The target is the BRCT domain of DNA ligase from Rickettsia akari. Its binding site consists of a short loop and the neighbouring helical surface, with both hydrophobic and charged side chains.

Target sequence: RAQSSLTGKIVVFTGSLPTISRAEVKATAEKLGAKVAASVSSNTDLVVAGLDAGSKLQKAKELNIKIIDEEEWLTLIKNA

Starting antibody Fv: VH: EVTLKESGPALVKPTQTLTLTCTFSGFSGDMDYIKVGWIRQPPGKALEWLANIFFIDLKFYNPSLKNRLTISKDTSKNQVVLTMTNMDPVDTATYYCARIIGNYFDVWGQGTMVTVSS VL: DIQMTQSPSSLSASVGDRVTITCLASEDIKDELAWYQQKPGKAPKLLIYAADKLQSGVPSRFSGSGSGTDYTLTISSLQPEDFATYYCQQDDTLFSTFGGGTKVEIK

Predicted complex (target, then binder):
């Protein structure tokens, strides 16, 4: 795929995703052209939040960054 | 209830290519979200991981065997296929497929014994 | 490449004994560790995932513990059906690795 909806986007994963390991979700995002960051900033385009998401989720809310859950992530990557 | 079943030849000659198929049944969800690993076990020996296939055709292989292994998924047929080239008697083993959830294999097939012998 | 060293390779125990099996990873695997039980002629069965979480349908006498590189499976009171071989497995990377197995035999 020459381009996806995630190409060039900065994505942060936080919390535990019920069916996807940290390594898998990072590799998937990178295959789709995303940049995976360890922390949320004003440059973050998307936060994917699992269970017990903590301070990264709170910061995403404060910065008005788009937040999705695992089900939404799975739909996004299928359609990308 | 999801079940997996391995199929393929019971006997393979040295140098031949082994093709194994893992078929899913009892599944009502979207096959695009199924992730599968292949694991083998020589008689009386430990489990040895071979390959994983994840979403969007993301694939990983045991580094010691990567030049011999190919994994593919055909979601329209509810199947995952493993090929292993240049078989040798040391590759005699029971071969399992298993569903990946998170970091682990939660549903396993019954296994298929493959003997490599002249 | 992560290597898993499982010990002991075998042990003999009696019904009712507390059994402990260890798995040592060559580097920190961040609790991404599972334990499997395998009986002769059967496929492995998942017991513990994420180091300490019990899979549905598994008896509470099984427990997992540990962190970093050191992980333990404990059977608090061994039952006749628990005589089997046990494997640990890491998947912190996308390259799965199994331990060498621990055979638990009746004394």

Numbering is sequential along each chain, and "the parent" means the best design so far. All structures and effects here come from computational prediction of the interface, not from measurement.

## Heavy-chain 55, light-chain 32

What do heavy-chain F55->E and light-chain E32->Q do?

The mutant is expected to be a far weaker binder, and cannot be placed reliably. Acid replaces a CDR-H2 ring that lay against target I20, L74 and I77, while CDR-L1 loses the charge that paired with target R22. Either could be responsible.

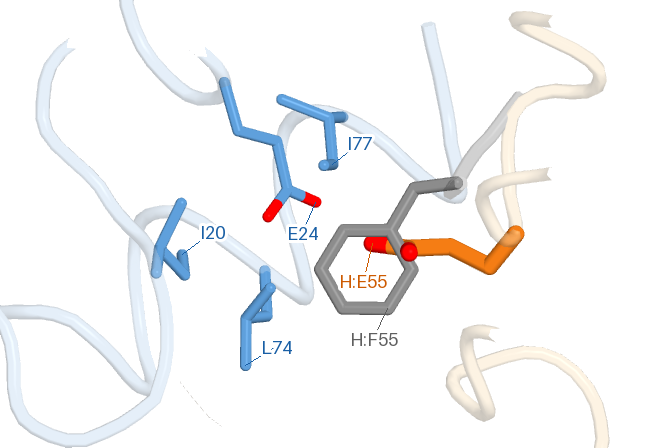
Heavy-chain F55->E is overlaid on the parent's pose, old side chain gray and new orange, with target I20, E24, L74 and I77 in blue. In every panel, a dashed line is a polar contact in that particular model; some don't hold up in repeat predictions, and the text doesn't count them.

## Heavy-chain 35 and 58

How do heavy-chain K35->F and L58->W fare?

Predicted affinity is much lower, and no dependable pose emerges. Phenylalanine cannot reproduce the CDR-H1 lysine's salt bridge to target E24 or its hydrogen bond to the T19 backbone. In CDR-H2, tryptophan may also fit target A27 and K31 less well than leucine.

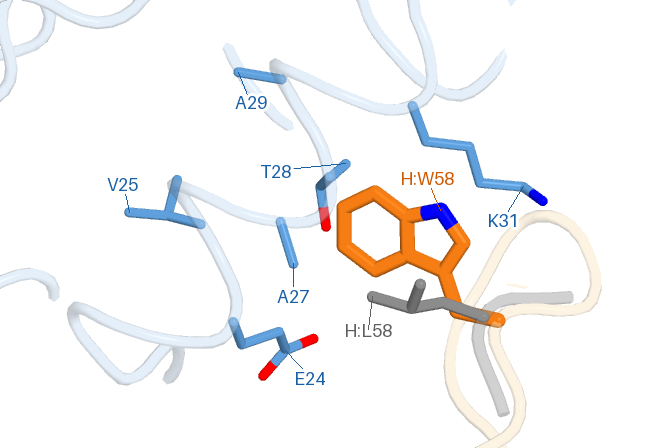
Heavy-chain L58->W is superimposed on the parent's pose beside target A27, T28 and K31.

## Heavy-chain 55 and 102

What about heavy-chain F55->M with G102->Q?

The pair is predicted to be advantageous and is carried forward. Methionine keeps the hydrophobic contacts with target I20, L74 and I77. In CDR-H3, glutamine retains glycine's backbone hydrogen bond to target T19, adds others to the L17 and P18 backbones, and lies along the loop, plausibly explaining the gain.

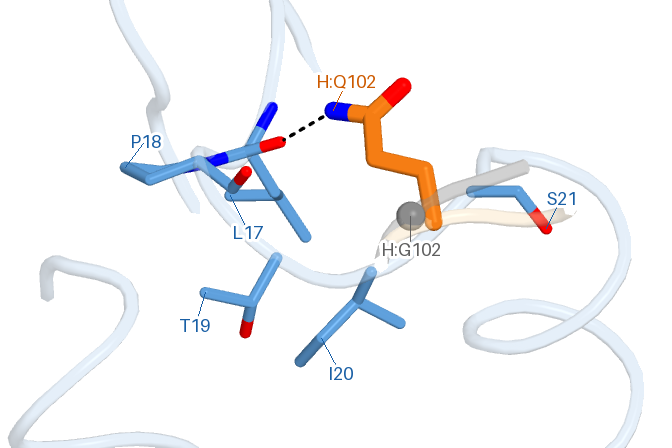
Heavy-chain G102->Q appears with target L17 through S21.

## Heavy-chain 32, light-chain 94

What follows from heavy-chain D32->Q and light-chain L94->I?

This is a poorer predicted binder. Glutamine rests against target K78, which aspartate only grazed, and light-chain T93 gains a hydrogen bond to target S21. However, isoleucine loses the CDR-L3 leucine's packing with target A23 and E24, which may outweigh both gains.

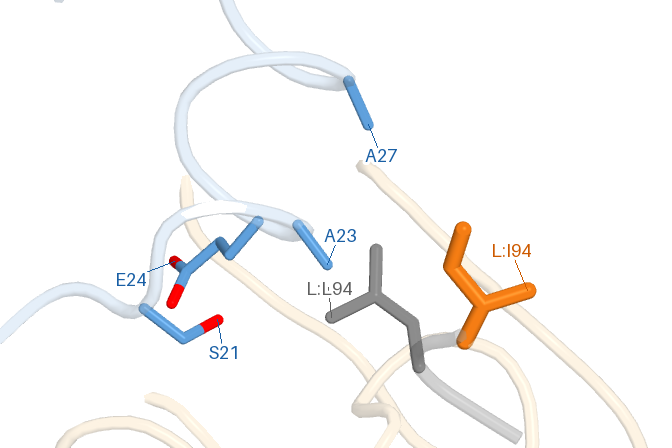
Light-chain L94->I is shown with target S21, A23 and E24.

## Heavy-chain 35 and 56

How does the parent respond to heavy-chain K35->R and I56->V?

Predicted affinity is higher, making this the new parent. Arginine keeps lysine's bonds to target E24 and T19. The smaller valine in CDR-H2 still meets target T28, K31 and L32 but loses I77. These contacts do not explain the improvement.

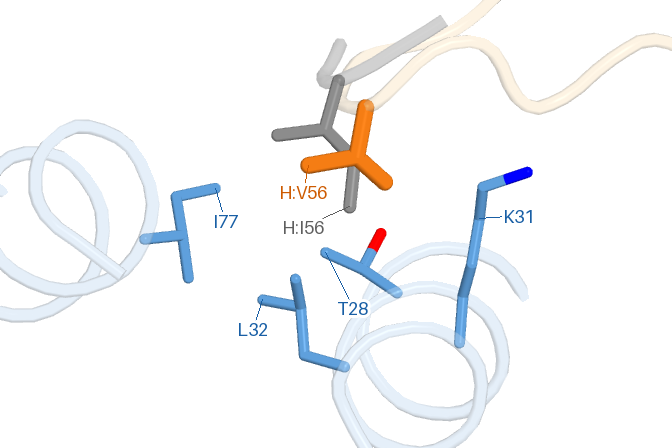
Heavy-chain I56->V appears with target T28, K31, L32 and I77.

## Heavy-chain 33 and 55, light-chain 92

What happens with heavy-chain Y33->L and M55->P plus light-chain D92->E?

The mutant is expected to be a stronger binder, and all three substitutions are kept. In CDR-H1, leucine still touches target L74 but gives up tyrosine's hydrogen bond there and its K78 contact. Proline sheds most of methionine's packing, and glutamate only brushes target A23. Meanwhile, heavy-chain V56 reaches target I77, and heavy-chain Q102 trades its bond to target P18 for packing with I20 and S21. Proline's rigidity may help seat CDR-H2, though its effect is not isolated.

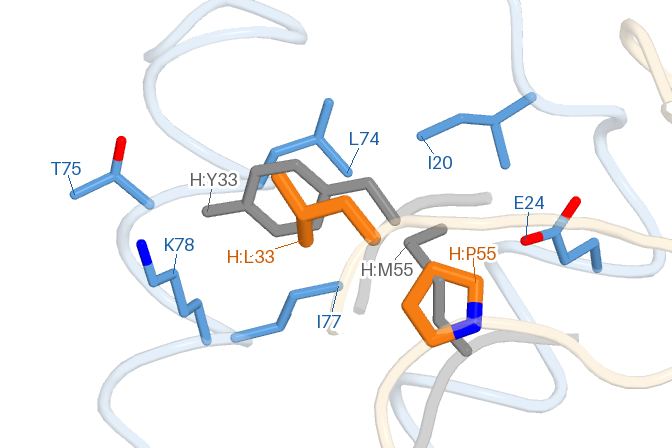
Heavy-chain Y33->L and M55->P are drawn with target E24, L74, I77 and K78.

## Heavy-chain 33 and 101, light-chain 92

What comes of heavy-chain L33->K and I101->Y with light-chain E92->Y?

They are predicted to be highly damaging. Lysine keeps target L74 and adds a salt bridge to E71, heavy-chain Y101 bonds to the target P18 backbone, and light-chain Y92 stays peripheral. Heavy-chain Q102 loses its packing with target I20 and S21. That loss, or a charge beside hydrophobic target L74, may outweigh the new bonds.

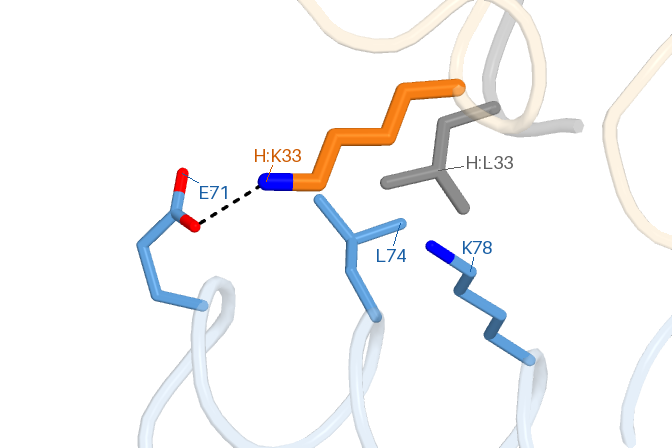
Heavy-chain L33->K appears with target E71, L74 and K78.

## Heavy-chain 35 and 103

What is the effect of heavy-chain R35->N and N103->H?

The result is a far poorer predicted binder with an uncertain pose. Short, neutral asparagine cannot replace arginine's salt bridge to target E24, a likely cause. The CDR-H3 residue that touched target S21 changes too.

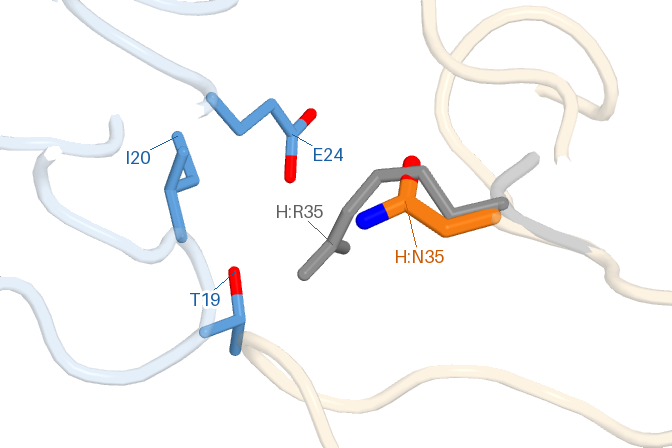
Heavy-chain R35->N is overlaid on the parent's pose near target T19, I20 and E24.

## Heavy-chain 33 and 55

How do heavy-chain L33->F and P55->D compare with the parent?

Predicted affinity is lower. Phenylalanine extends the packing from target L74 to I77 and K78, but aspartate puts a negative charge near target E24, where proline was neutral. Repulsion probably outweighs the added contact.

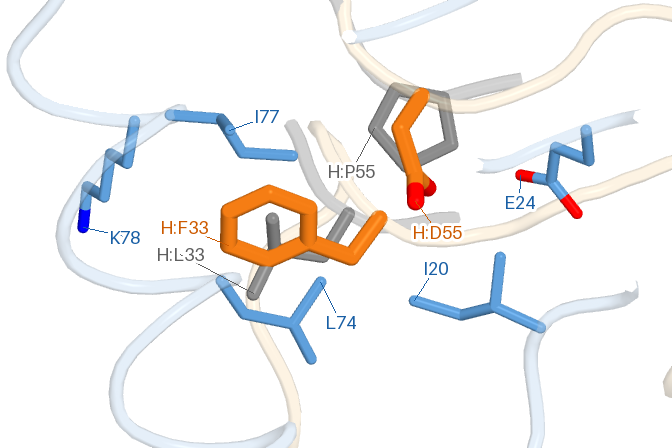
Heavy-chain L33->F and P55->D are shown with target E24, L74, I77 and K78.

## Heavy-chain 60, light-chain 92

What about heavy-chain F60->I with light-chain E92->Y?

The pair is predicted to be tolerated, without a gain, so the parent stays. Tyrosine adds packing and a backbone hydrogen bond with target R22. Isoleucine drops a faint contact with target A27, and heavy-chain N103 loses its packing with target S21, perhaps balancing the additions.

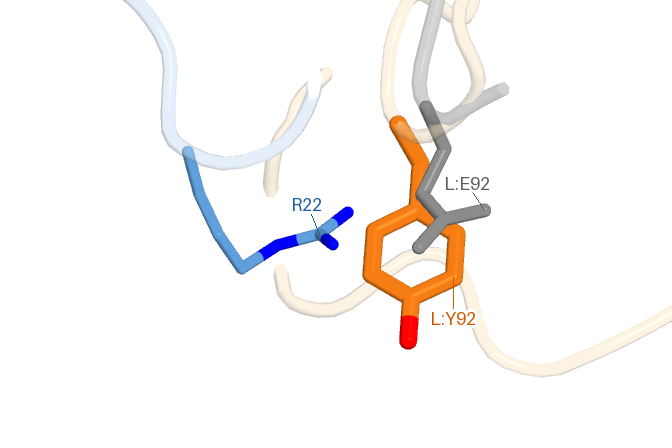
Light-chain E92->Y appears beside target R22.

## Heavy-chain 60, light-chain 93

What do heavy-chain F60->Y and light-chain T93->S bring?

Predicted affinity is about the same, and neither is kept. Both positions are peripheral, which may be why: either ring merely grazes target A27, and neither light-chain residue makes a lasting contact.

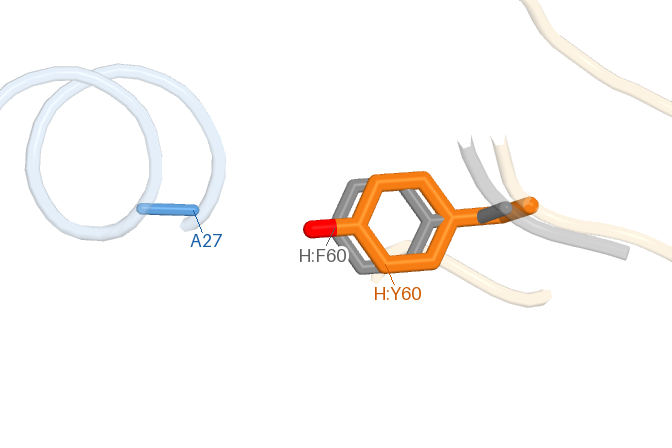
Heavy-chain F60->Y is shown near target A27.

## Heavy-chain 30, 33 and 56

How do heavy-chain D30->Q, L33->I and V56->E fare together?

A much weaker binder is expected. Glutamine loses the salt bridge to target K78, although heavy-chain D32 forms one instead, and isoleucine keeps target L74. Glutamate loses target L32 and sits against hydrophobic I77, where stripping water from a charge is probably costly.

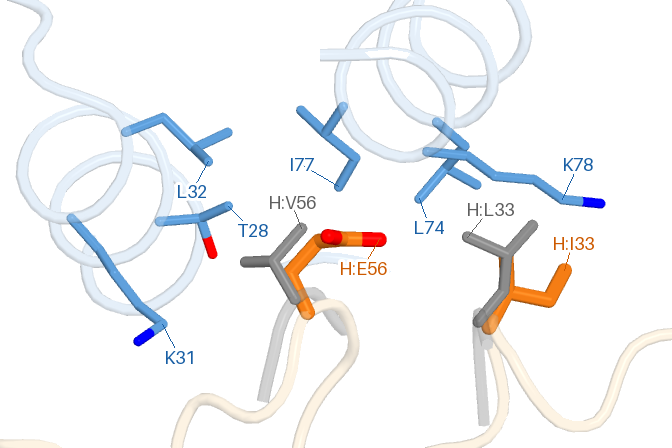
Heavy-chain V56->E and L33->I appear with target L32, L74, I77 and K78.

## Heavy-chain 33 and 102, light-chain 94

What results from heavy-chain L33->K and Q102->M with light-chain L94->F?

Predicted affinity falls sharply, even though lysine again pairs with target E71. Methionine keeps the backbone bond to target T19 but lacks glutamine's amide and loses the bond to L17. Phenylalanine meets target A27 instead of A23 and E24. Any of the three could contribute.

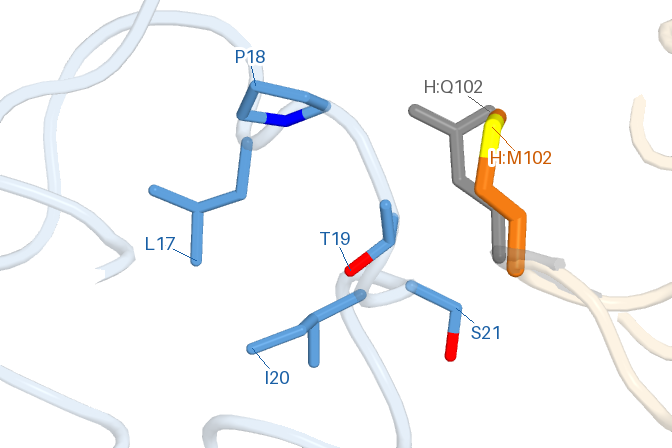
Heavy-chain Q102->M is drawn with target L17 through S21.

## Heavy-chain 35 and 102

What happens with heavy-chain R35->K and Q102->Y?

Predicted affinity is essentially unchanged, and the parent is retained. Lysine preserves the target E24 salt bridge and T19 hydrogen bond. Tyrosine loses the bond to target L17 but still covers T19, I20 and S21, which may be enough.

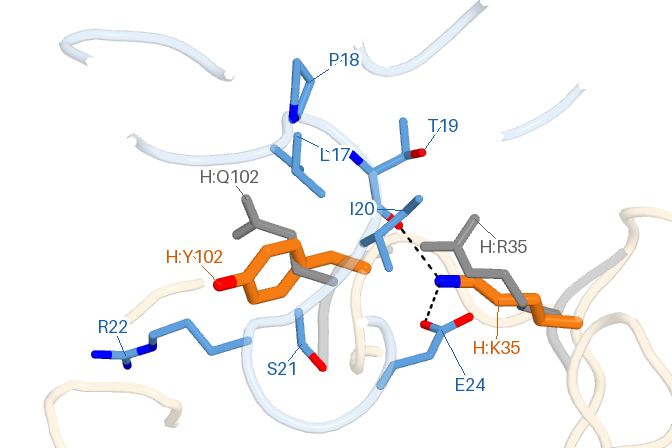
Heavy-chain Q102->Y and R35->K appear with target L17 through R22 and E24.

## Heavy-chain 35 and 58, light-chain 94

What do heavy-chain R35->Q and L58->H do alongside light-chain L94->I?

They are predicted to be severely damaging. Histidine and isoleucine keep the contacts of the leucines they replace. Glutamine still bonds to the target T19 backbone but loses E24, pointing to the missing salt bridge as a likely cause.

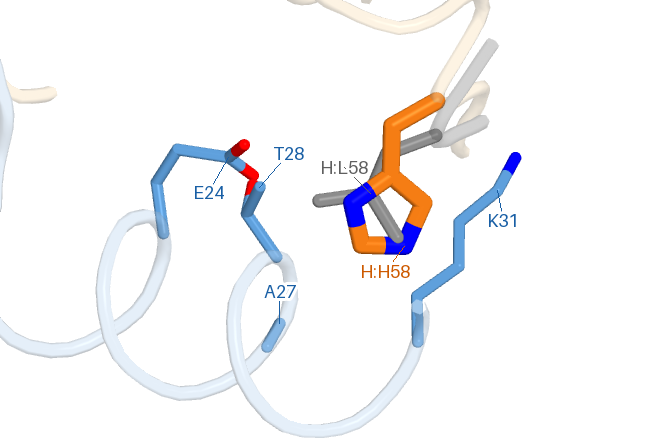
Heavy-chain L58->H is shown with target E24, A27, T28 and K31.

## Heavy-chain 32 and 101

How does the parent respond to heavy-chain D32->E and I101->V?

The mutant is a comparable predicted binder and is not adopted. Either acid only skims target K78, while valine loosens isoleucine's contact with target T19. Both substitutions preserve side-chain character, which may explain the tolerance.

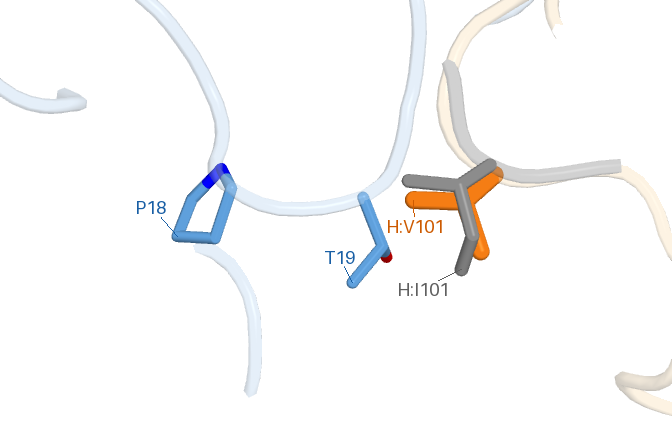
Heavy-chain I101->V appears near target P18 and T19.

## Heavy-chain 30, 58 and 101

What follows from heavy-chain D30->N, L58->W and I101->L?

This mutant is expected to be a far weaker binder. Asparagine touches target K78 without the salt bridge, while tryptophan keeps target A27 and K31 and leucine keeps T19. The lost charge or tryptophan's bulk may be responsible.

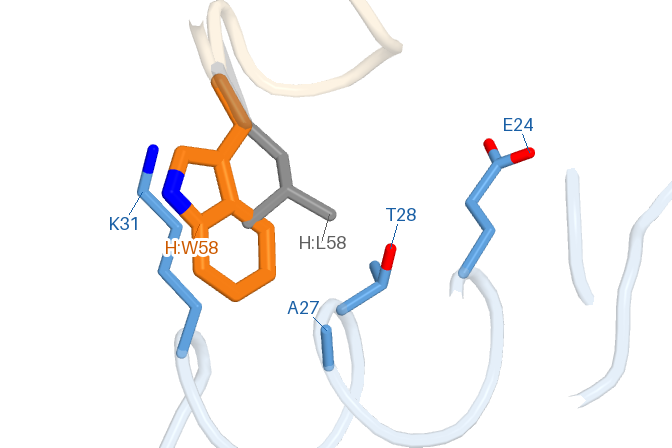
Heavy-chain L58->W is drawn with target A27, T28 and K31.

## Heavy-chain 54 and 58

What is the effect of heavy-chain F54->R and L58->N?

Predicted affinity is far lower. Arginine adds a salt bridge to target E24, where the CDR-H2 phenylalanine only packed, but asparagine scarcely reaches target A27 and K31. New polar bonds apparently fail to make up for two hydrophobic side chains.

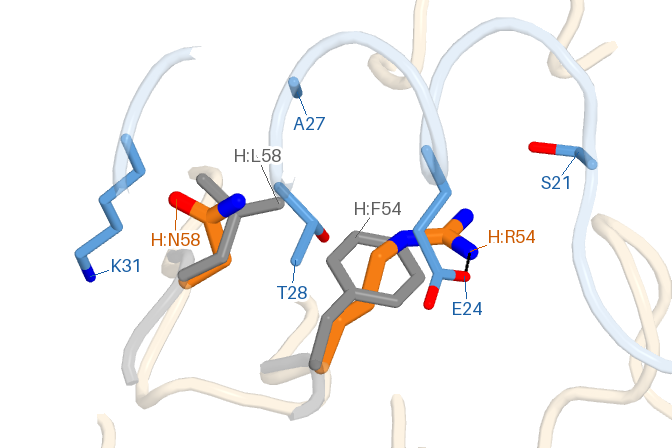
Heavy-chain L58->N and F54->R appear with target E24, A27 and K31.

## The resulting design

The best design carries heavy-chain Y33->L, K35->R, F55->P, I56->V and G102->Q, plus light-chain D92->E. It is a far better predicted binder than the start, with a confidently modelled interface.

Its sequence: VH: EVTLKESGPALVKPTQTLTLTCTFSGFSGDMDLIRVGWIRQPPGKALEWLANIFPVDLKFYNPSLKNRLTISKDTSKNQVVLTMTNMDPVDTATYYCARIIQNYFDVWGQGTMVTVSS VL: DIQMTQSPSSLSASVGDRVTITCLASEDIKDELAWYQQKPGKAPKLLIYAADKLQSGVPSRFSGSGSGTDYTLTISSLQPEDFATYYCQQDETLFSTFGGGTKVEIK

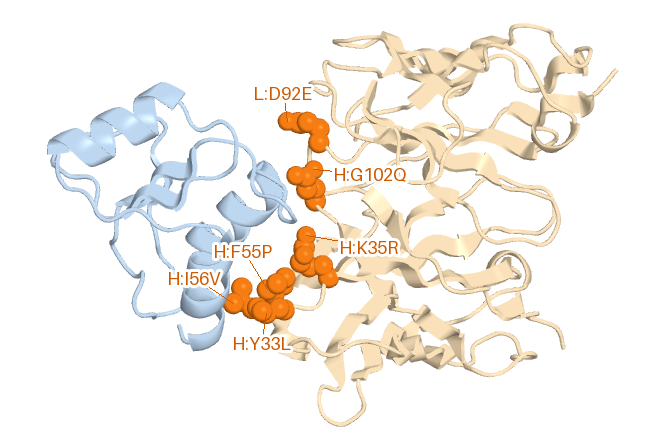
The whole final complex shows the target in pale blue and the binder in pale orange, with side chains that differ from the start as orange spheres.

## What does this target want from a binder?

Every mutant combines substitutions, so preferences at single positions are inferences. The predictions favor arginine or lysine at heavy-chain 35, linking target E24 and the T19 backbone. At heavy-chain 102 they favor glutamine or tyrosine lying along target T19 to S21.

Around these, they favor modest hydrophobic side chains: heavy-chain L33 on target L74, heavy-chain V56 on target L32 and I77, heavy-chain L58 on target A27 and K31, and light-chain L94 on target A23 and E24. They also favor keeping heavy-chain F54, a nonpolar residue such as proline at heavy-chain 55, and heavy-chain D30 opposite target K78.

The predictions argue against a neutral residue at heavy-chain 35, acids at heavy-chain 55 or 56, lysine at heavy-chain 33, and bulky or polar replacements at heavy-chain 58. An extra salt bridge or hydrogen bond does not ensure higher predicted affinity when existing packing is lost.